The starting design is a 74-residue minibinder that lays its second and third helices against the target, a phosphotyrosine protein phosphatase I domain-containing protein from Candidatus Yanofskybacteria. All structures and effects on binding described here come from computation, not experiment.

Target sequence: MSKLKLLFVCTANINRSRTAEDLLKGSDRYEVQSAGIKKHDQGKQVVTQELVDWADIIFVMDEDHDRHASILQERFGAGKEKVCILCVPDIYAKGDKVLAELLRSRLTAHGIIFR

Starting design: QSKEFKKLLKKALKEAEKIYKIYKKNKRARKIFEYFYKKFLRLKKKKKGTVKEVERALLNFLEIAKLFIKVENQ

Predicted starting complex, target first:
């Protein structure tokens, strides 16, 4: 029995996607990773085809401004069956309490279980 | 731009100003206001902006503002 694999994507993999990963790291239900669309010195990693293929579900932070879902489709062929858009703006530091509560709310709305 | 589009944008800007006036000295509140205010202004200037785009941005703003107020009042 394998855990559902979740990939969290933002632009630089510094704040939004890292916070989402931290909320679910150590879960009995999910394997979680995070990545950025762009390489950044403070980011953990950049999205690769291997990461996209590994994921069962990809949660992207924003489409309207950051175009995360469009970029994943264009560069890696990740379609709408795999990608969910959370609509989280890039205005928060890693671990900000409002950011964490927003992520919990939107991930729960997409069926993610927090204990 | 349609009448519905203009009316919704006016509402969105008014709601953003209300939050800003209450919390204008709070740095986190100013970041929320500035982000969404800029977004609403860009939508106003967009020749082919849609009601759906404004509605999505307004709902996102209202939810984020509600969470901010909840966190600040803990």
């Amino acid at each position: 029995m394998s855990k559902l694999k979740l990939l969290f994507v933002c632009t630089a993999n510094i704040n939004r996607s890292r916070t989402a990963e931290d909320l679910l790291k150590g879960s009995d239900r999910y394997e979680v990773q995070s990545a950025g669309i762009k390489k950044h010195d403070q980011g953990k990693q950049v999205v690769t085809q291997e990461l996209v293929d590994w994921a069962d579900i990809i949660f992207v932070m924003d489409e309207d401004h950051d175009r995360h879902a469009s970029i994943l489709q264009e560069r890696f062929g990740a379609g709408k069956e795999k990608v969910c858009i959370l609509c989280v703006p890039d205005i928060y530091a890693k671990g900000d309490k409002v950011l964490a509560e927003l992520l919990r709310s939107r991930l729960t709305a997409h069926g993610i279980i927090f204990r | 731009q349609s009448k519905e589009f203009k009316k919704l944008l006016k509402k969105a800007l008014k709601e953003a100003e209300k939050i800003y006036k209450i919390y204008k000295k709070n740095k986190r509140a100013r970041k929320i206001f500035e982000y969404f205010y800029k977004k609403f202004l860009r939508l106003k200037k967009k020749k082919k902006g849609t009601v759906k785009e404004v509605e999505r941005a307004l709902l996102n703003f209202l939810e984020i503002a509600k969470l901010f107020i909840k966190v600040e009042n803990q």

Binder helix 2 runs along the target's loops: I32 rests on target I91, Y35 covers target P89 and I91, and R28 and K39 form salt bridges with target D96 and D64, respectively. On helix 3, R56 also pairs with target D64, N60 hydrogen-bonds to the backbone of target C87 and to target R106, and E63 forms a salt bridge with that same arginine. Further along, binder I64 lies against target P89 and L102, while binder L67, F68 and V71 cover a target helix at K97, V98, E101 and L102.

Mutant 1 combines R28G, Y35P, R56M and E63Q, and the result is a large predicted loss. The mutations remove the charges that pair with target D96, D64 and R106, along with the ring over target P89 and I91, and the binder can no longer be placed reliably. Glycine and proline also tend to weaken helices, but no single mutation can be blamed.

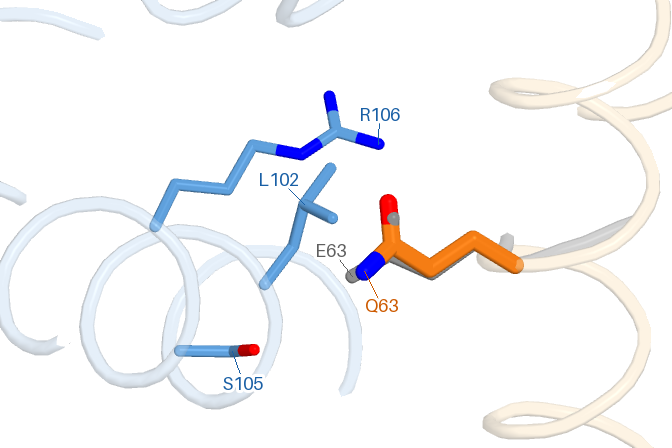
E63Q in mutant 1, laid onto the starting design's pose near target L102, S105 and R106, with the old side chain gray, the new one orange and target residues blue. These views use one predicted model apiece and draw its polar contacts as dashes; the text follows the consensus of the predictions, so the two can differ.

Mutant 2, K31L, is a poorer predicted binder than the starting design. Lysine and leucine at this helix 2 position both only graze target I91, so the more hydrophobic side chain finds no extra packing. The contacts do not explain the loss.

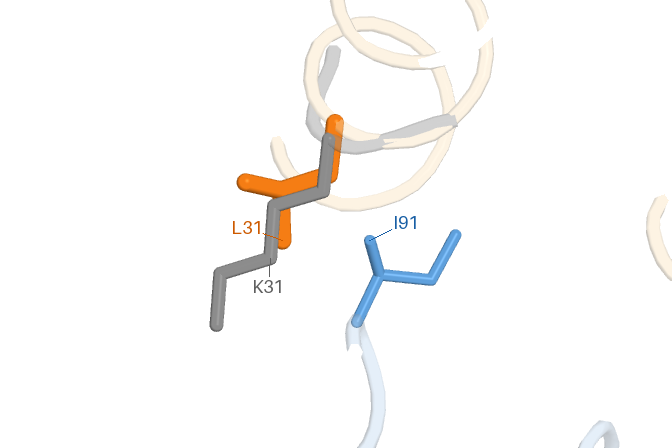
K31L beside target I91.

In mutant 3, E63Q alone is predicted to destabilize the complex. Glutamine still reaches target R106 from helix 3, but through a hydrogen bond instead of a salt bridge. The two side chains are nearly the same size, which suggests that the negative charge is worth having opposite this arginine.

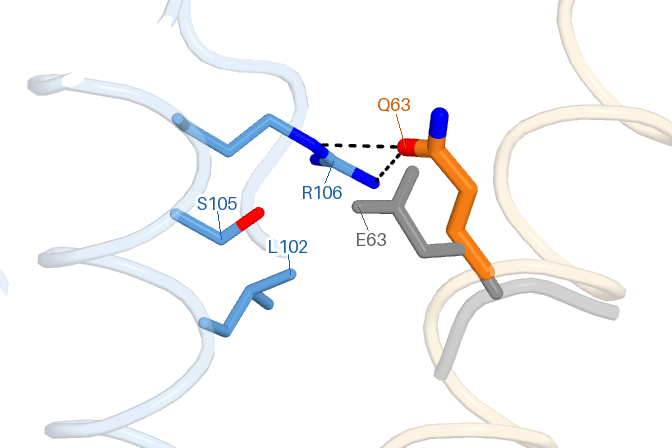
E63Q with target L102, S105 and R106.

Mutant 4 carries Y35M and is expected to be a much weaker binder. The tyrosine it replaces covers target P89 and I91, and with methionine there the complex has no dependable arrangement. A flat aromatic ring often sits well against proline, and a flexible hydrophobic chain seems to be no substitute.

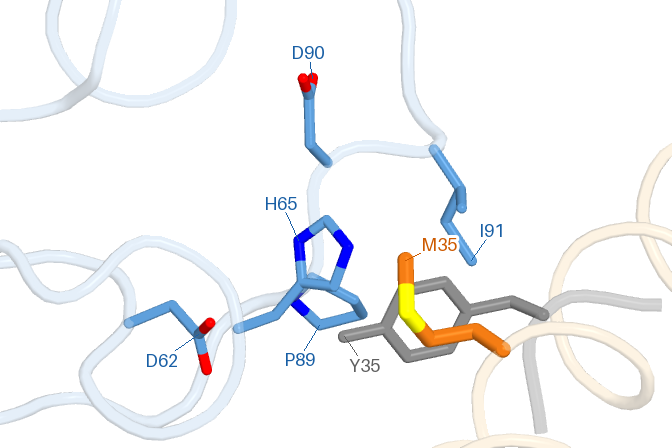
Y35M near target H65, P89 and I91.

Mutant 5, with E17K, Y35H, K39H and R42E, gives a large predicted loss. Binder E17 lies on helix 1 without any persistent target contact, and R42 only brushes target H65. The other two mutations replace the tyrosine over target P89 and I91 and the lysine paired with target D64. The docking becomes uncertain, and the four effects cannot be separated.

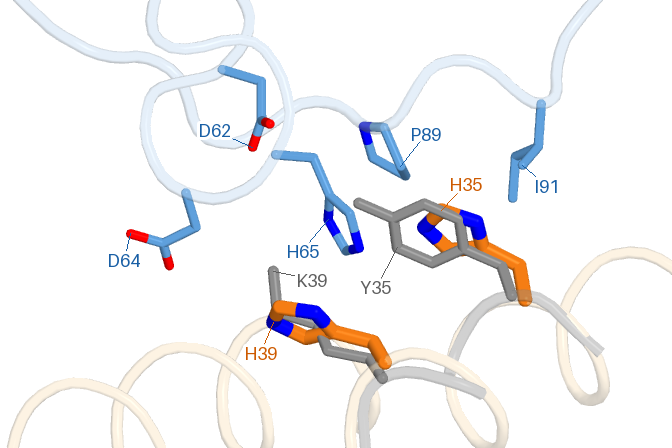
Y35H and K39H near target D64, H65, P89 and I91.

Mutant 6, K39Y, brings a predicted gain and becomes the running best. Position 39 on helix 2 gives up its salt bridge with target D64 and leans a ring against that residue instead. A broad, fairly rigid surface may suit this loop better than a mobile charge does, especially as binder R56 already offers the aspartate a partner.

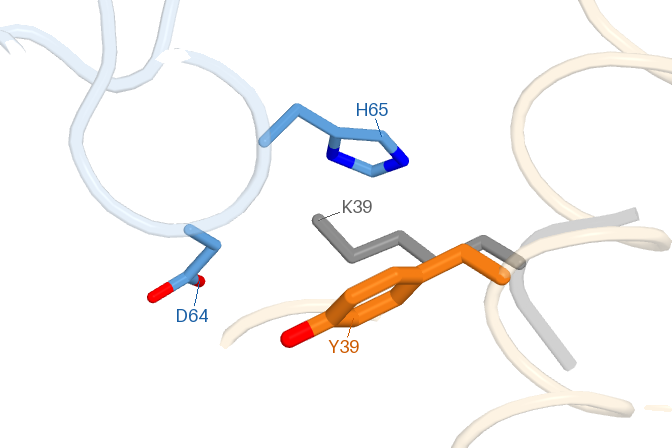
K39Y beside target D64 and H65.

Mutant 7 adds Y39R, R56H, N60Y and E63N to the running best and is a far poorer predicted binder. Besides removing the new ring, it changes the helix 3 residues that bond to target D64, C87 and R106. No convincing complex emerges. Disruption of that polar cluster is a plausible cause, though the mutations are not tested separately here.

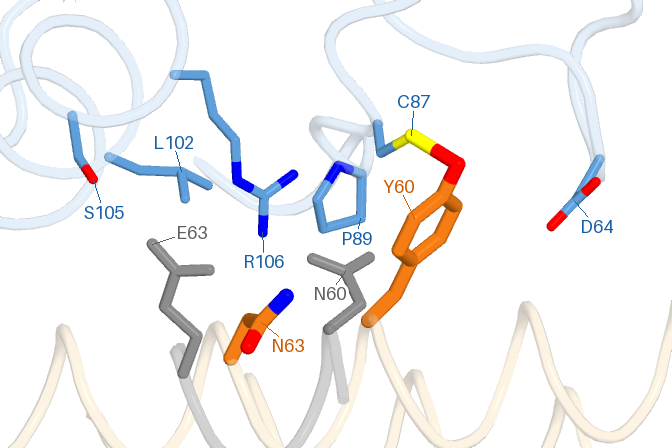
N60Y and E63N near target C87, P89, S105 and R106.

Mutant 8 introduces R56K, N60I, E63W and I64F, which together are predicted to destabilize the complex severely. Lysine keeps the charge at 56, but hydrophobic side chains replace the partners of target C87 and R106, and a larger ring replaces the isoleucine against target P89 and L102. The binder's position is left unresolved. Lost polar bonds and crowding could both contribute.

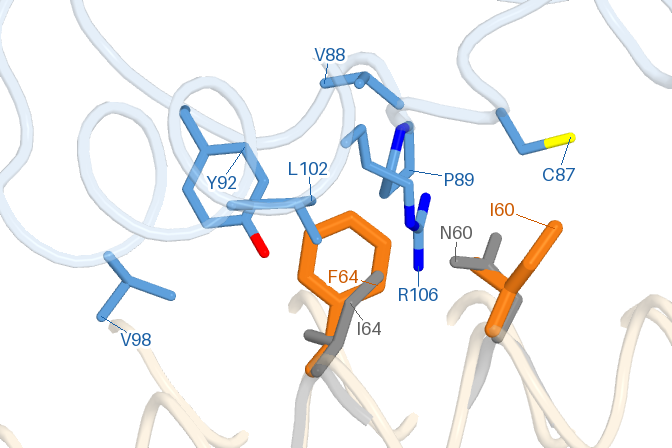
I64F and N60I, laid onto the running best's pose near target C87, P89, L102 and R106.

Y35H on its own, mutant 9, produces a large predicted loss. In the running best, Y35 spans target H65, P89 and I91, whereas the histidine version finds no trustworthy fit. Histidine is aromatic too, but it is smaller and more polar, and apparently cannot cover this patch as tyrosine does.

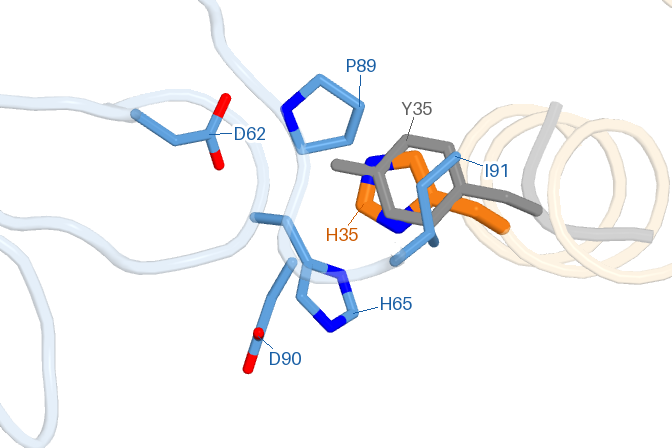
Y35H with target H65, P89 and I91.

Mutant 10, R28L, is expected to be a stronger binder and takes over as the running best, keeping K39Y. The salt bridge from helix 2 to target D96 goes, and leucine settles against target Y92 and V98. Elsewhere, binder K31 closes on target I91, F36 on target P89 and V71 on target E101. Covering nonpolar surface seems to be worth more here than the ion pair, and may let the rest of the binder sit more snugly.

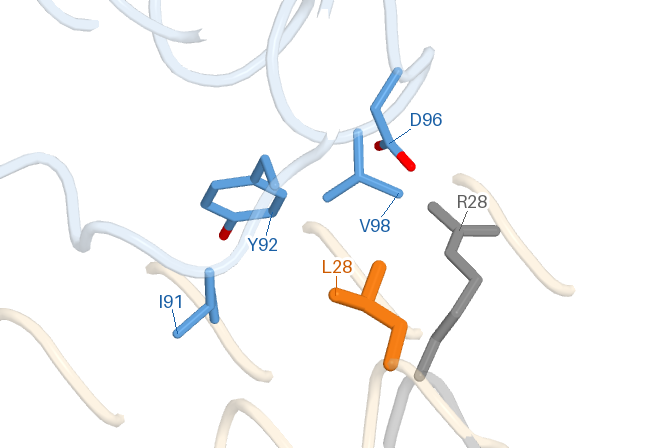
R28L among target I91, Y92, D96 and V98.

Mutant 11 makes Y35H in this new background and is a much poorer predicted binder. Histidine does lie against target H65, P89 and I91 this time, but it lacks the hydrogen bond that Y35 now makes to target H65. Binder F36 also loses target P89, and V71 loses target E101. Touching the same residues is evidently not enough, and tyrosine's length and hydroxyl may both matter.

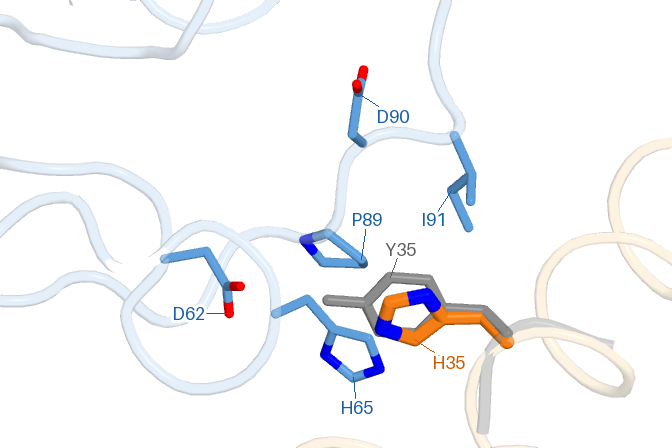
Y35H in the background containing L28, near target H65, P89 and I91.

For mutant 12, Y39R, the outcome is a predicted loss. The tyrosine, which in the running best rests on target H65, gives way to an arginine that lies along target D64 and forms a salt bridge with it. Binder F36 comes away from target P89. As with the original lysine, a positive charge at 39 appears less useful than the tyrosine ring, even when it finds a partner.

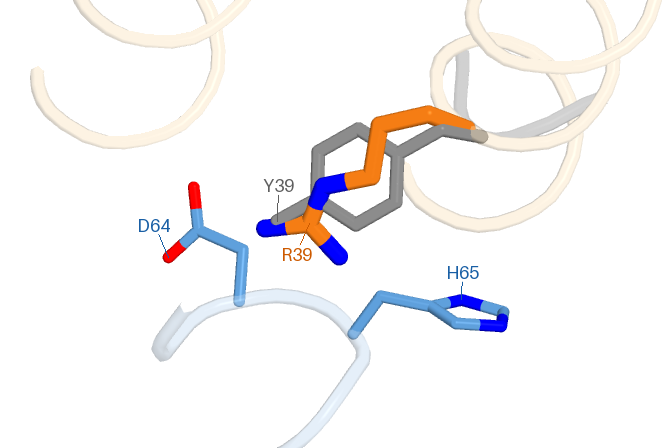
Y39R beside target D64 and H65.

Mutant 13, K45N, leaves predicted binding essentially unchanged and is not carried forward. Neither side chain at this helix 2 position has a lasting contact with the target, which is consistent with the neutral result.

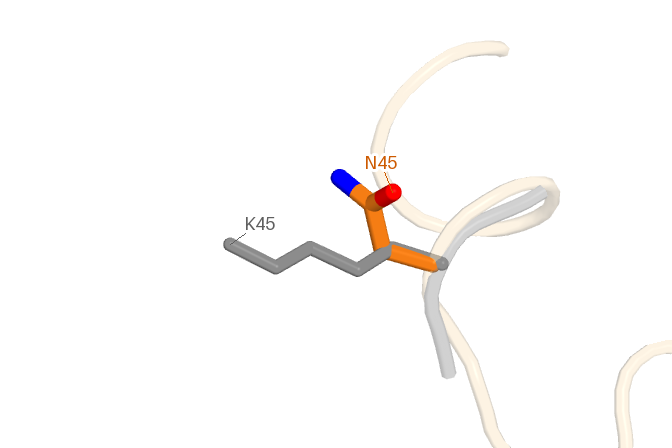
K45N, with no target residue close enough to be drawn.

With F68L, mutant 14 is expected to be a weaker binder. In this background phenylalanine makes only glancing contact with target V98, and so does leucine, so the contacts offer no clear explanation. The larger ring might help support helix 3 within the binder's own fold.

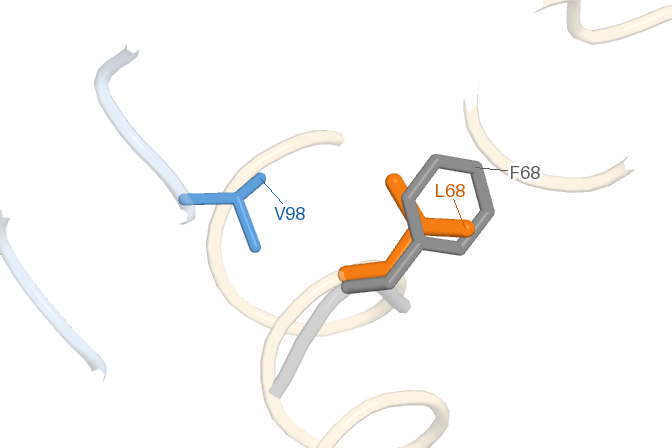
F68L beside target V98.

Mutant 15 combines F5A, F33H, L58F and E72M for a predicted gain, and all four pass into the running best. None of the new side chains holds a contact with the target, and of the old ones only E72 skims target V98. The differences appear elsewhere: binder L28 extends to target I91, and E63 rests against target L102 and hydrogen-bonds to target S105, while V71 loses target E101. A small adjustment in how the helices sit could account for this, but no one mutation can take the credit.

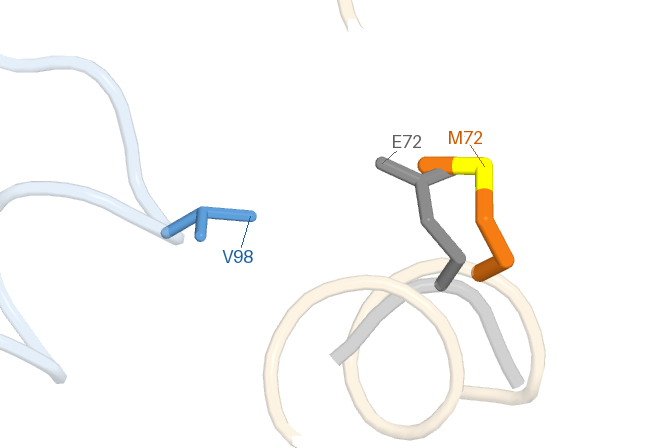
E72M near target V98.

Mutant 16, carrying F36N, N60I, K70T and V71I, is predicted to destabilize the complex greatly. All four positions belong to the interface: binder F36 lies on target P89, N60 bonds to target C87 and R106, K70 forms a salt bridge with target E101, and V71 covers target K97 and V98. With all of them changed, the binding mode is uncertain, and the loss cannot be traced to one site.

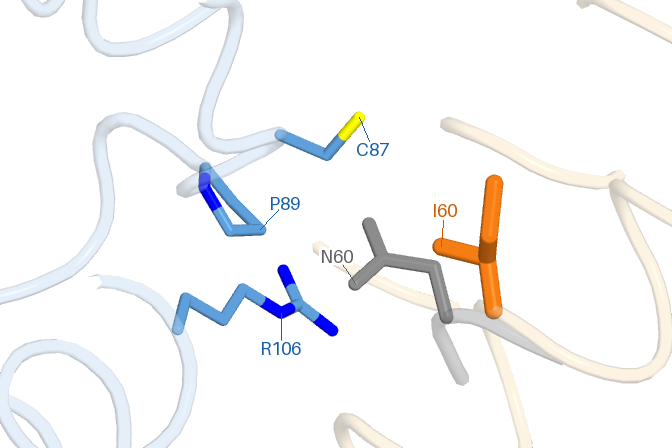
N60I, laid onto the running best's pose near target C87, P89 and R106.

L28Y, mutant 17, results in a large predicted loss. Tyrosine hydrogen-bonds to target D96 but abandons leucine's packing against target I91, Y92 and V98. Binder Y35 trades its earlier hydrogen bond with target H65 for one to target D62 and a backbone-mediated one to H65, Y39 meets target D64, and E63 loses target L102 and S105. Like the original arginine, tyrosine reaches for the aspartate rather than filling the nonpolar patch, and its bulk may shift the whole interface.

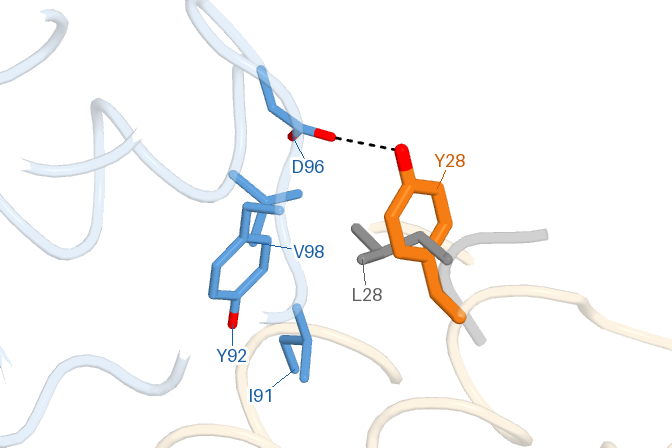
L28Y among target I91, Y92, D96 and V98.

Mutant 18, N60Q, is expected to be a far weaker binder. Asparagine hydrogen-bonds to the backbone of target C87 and to target R106, whereas glutamine only brushes them, and binder F36 loses target P89 as well. The amide group is the same, so the extra methylene probably puts it out of register with its partners.

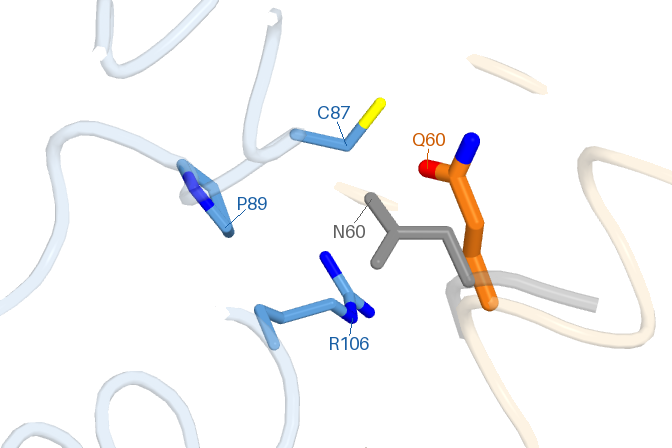
N60Q with target C87, P89 and R106.

Mutant 19, Y35N, is a much poorer predicted binder. Asparagine keeps contact with target P89 but loses target I91 and both the packing and the hydrogen bond with target H65. Binder Y39 picks up target D64, while F36, E63 and K70 lose their contacts with target P89, L102 and E101, respectively. Together with the methionine and histidine results, this suggests that the site needs a large ring with a polar tip.

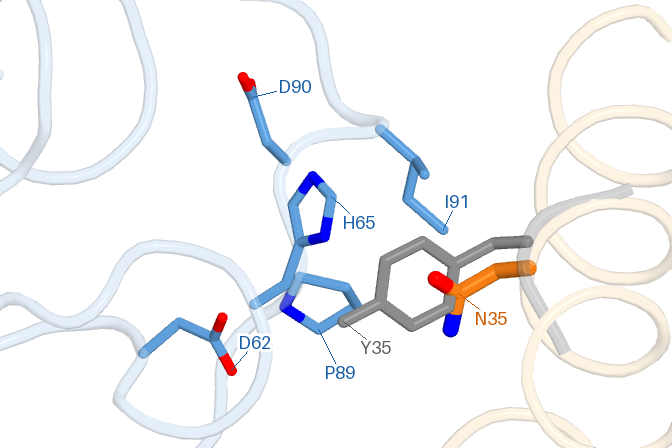
Y35N near target H65, P89 and I91.

The best design overall is mutant 15, which differs from the start by F5A, R28L, F33H, K39Y, L58F and E72M. Its modelled interface is confident, and it is a far better predicted binder than the starting design.

Final design: QSKEAKKLLKKALKEAEKIYKIYKKNKLARKIHEYFYKYFLRLKKKKKGTVKEVERAFLNFLEIAKLFIKVMNQ

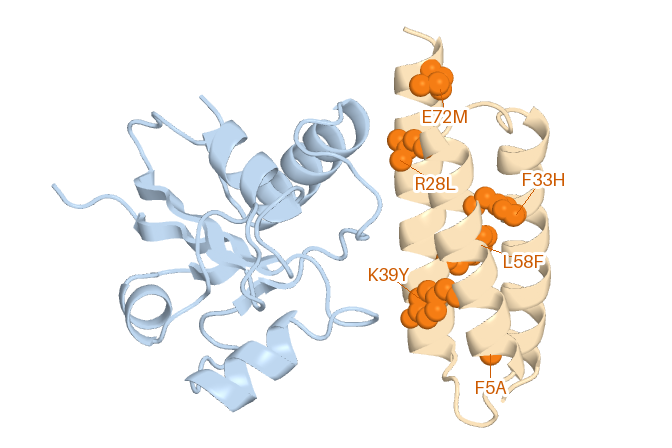
The whole final complex, with the target pale blue, the binder pale orange and the side chains that differ from the start shown as orange spheres.

Against this target, the predictions favor a helix 2 that covers the loops with hydrophobic and aromatic side chains. Binder position 35 does best as tyrosine, lying across target H65, P89 and I91 and hydrogen-bonding to H65, with K31, I32 and F36 adding packing around it. Position 28 favors a compact hydrophobic residue, leucine, against target I91, Y92 and V98. Position 39 favors tyrosine beside target D64 and H65 over lysine or arginine.

On helix 3, the predictions favor precisely placed polar groups: asparagine at 60 for the target's C87 backbone and R106, and glutamate at 63 for target R106 and S105. Binder I64, L67, F68 and V71 supply a hydrophobic face over target P89, V98 and L102, and phenylalanine is preferred to leucine at 68. Binder R56 and K70 pair with target D64 and E101, although they, like I64 and V71, are changed only in combinations, so their individual worth is unknown.

The changes to avoid, by these predictions, are replacing Y35, lengthening N60, neutralizing E63, putting leucine at 31, and giving up the packing at 28 or 39 for a polar bond to a nearby target aspartate.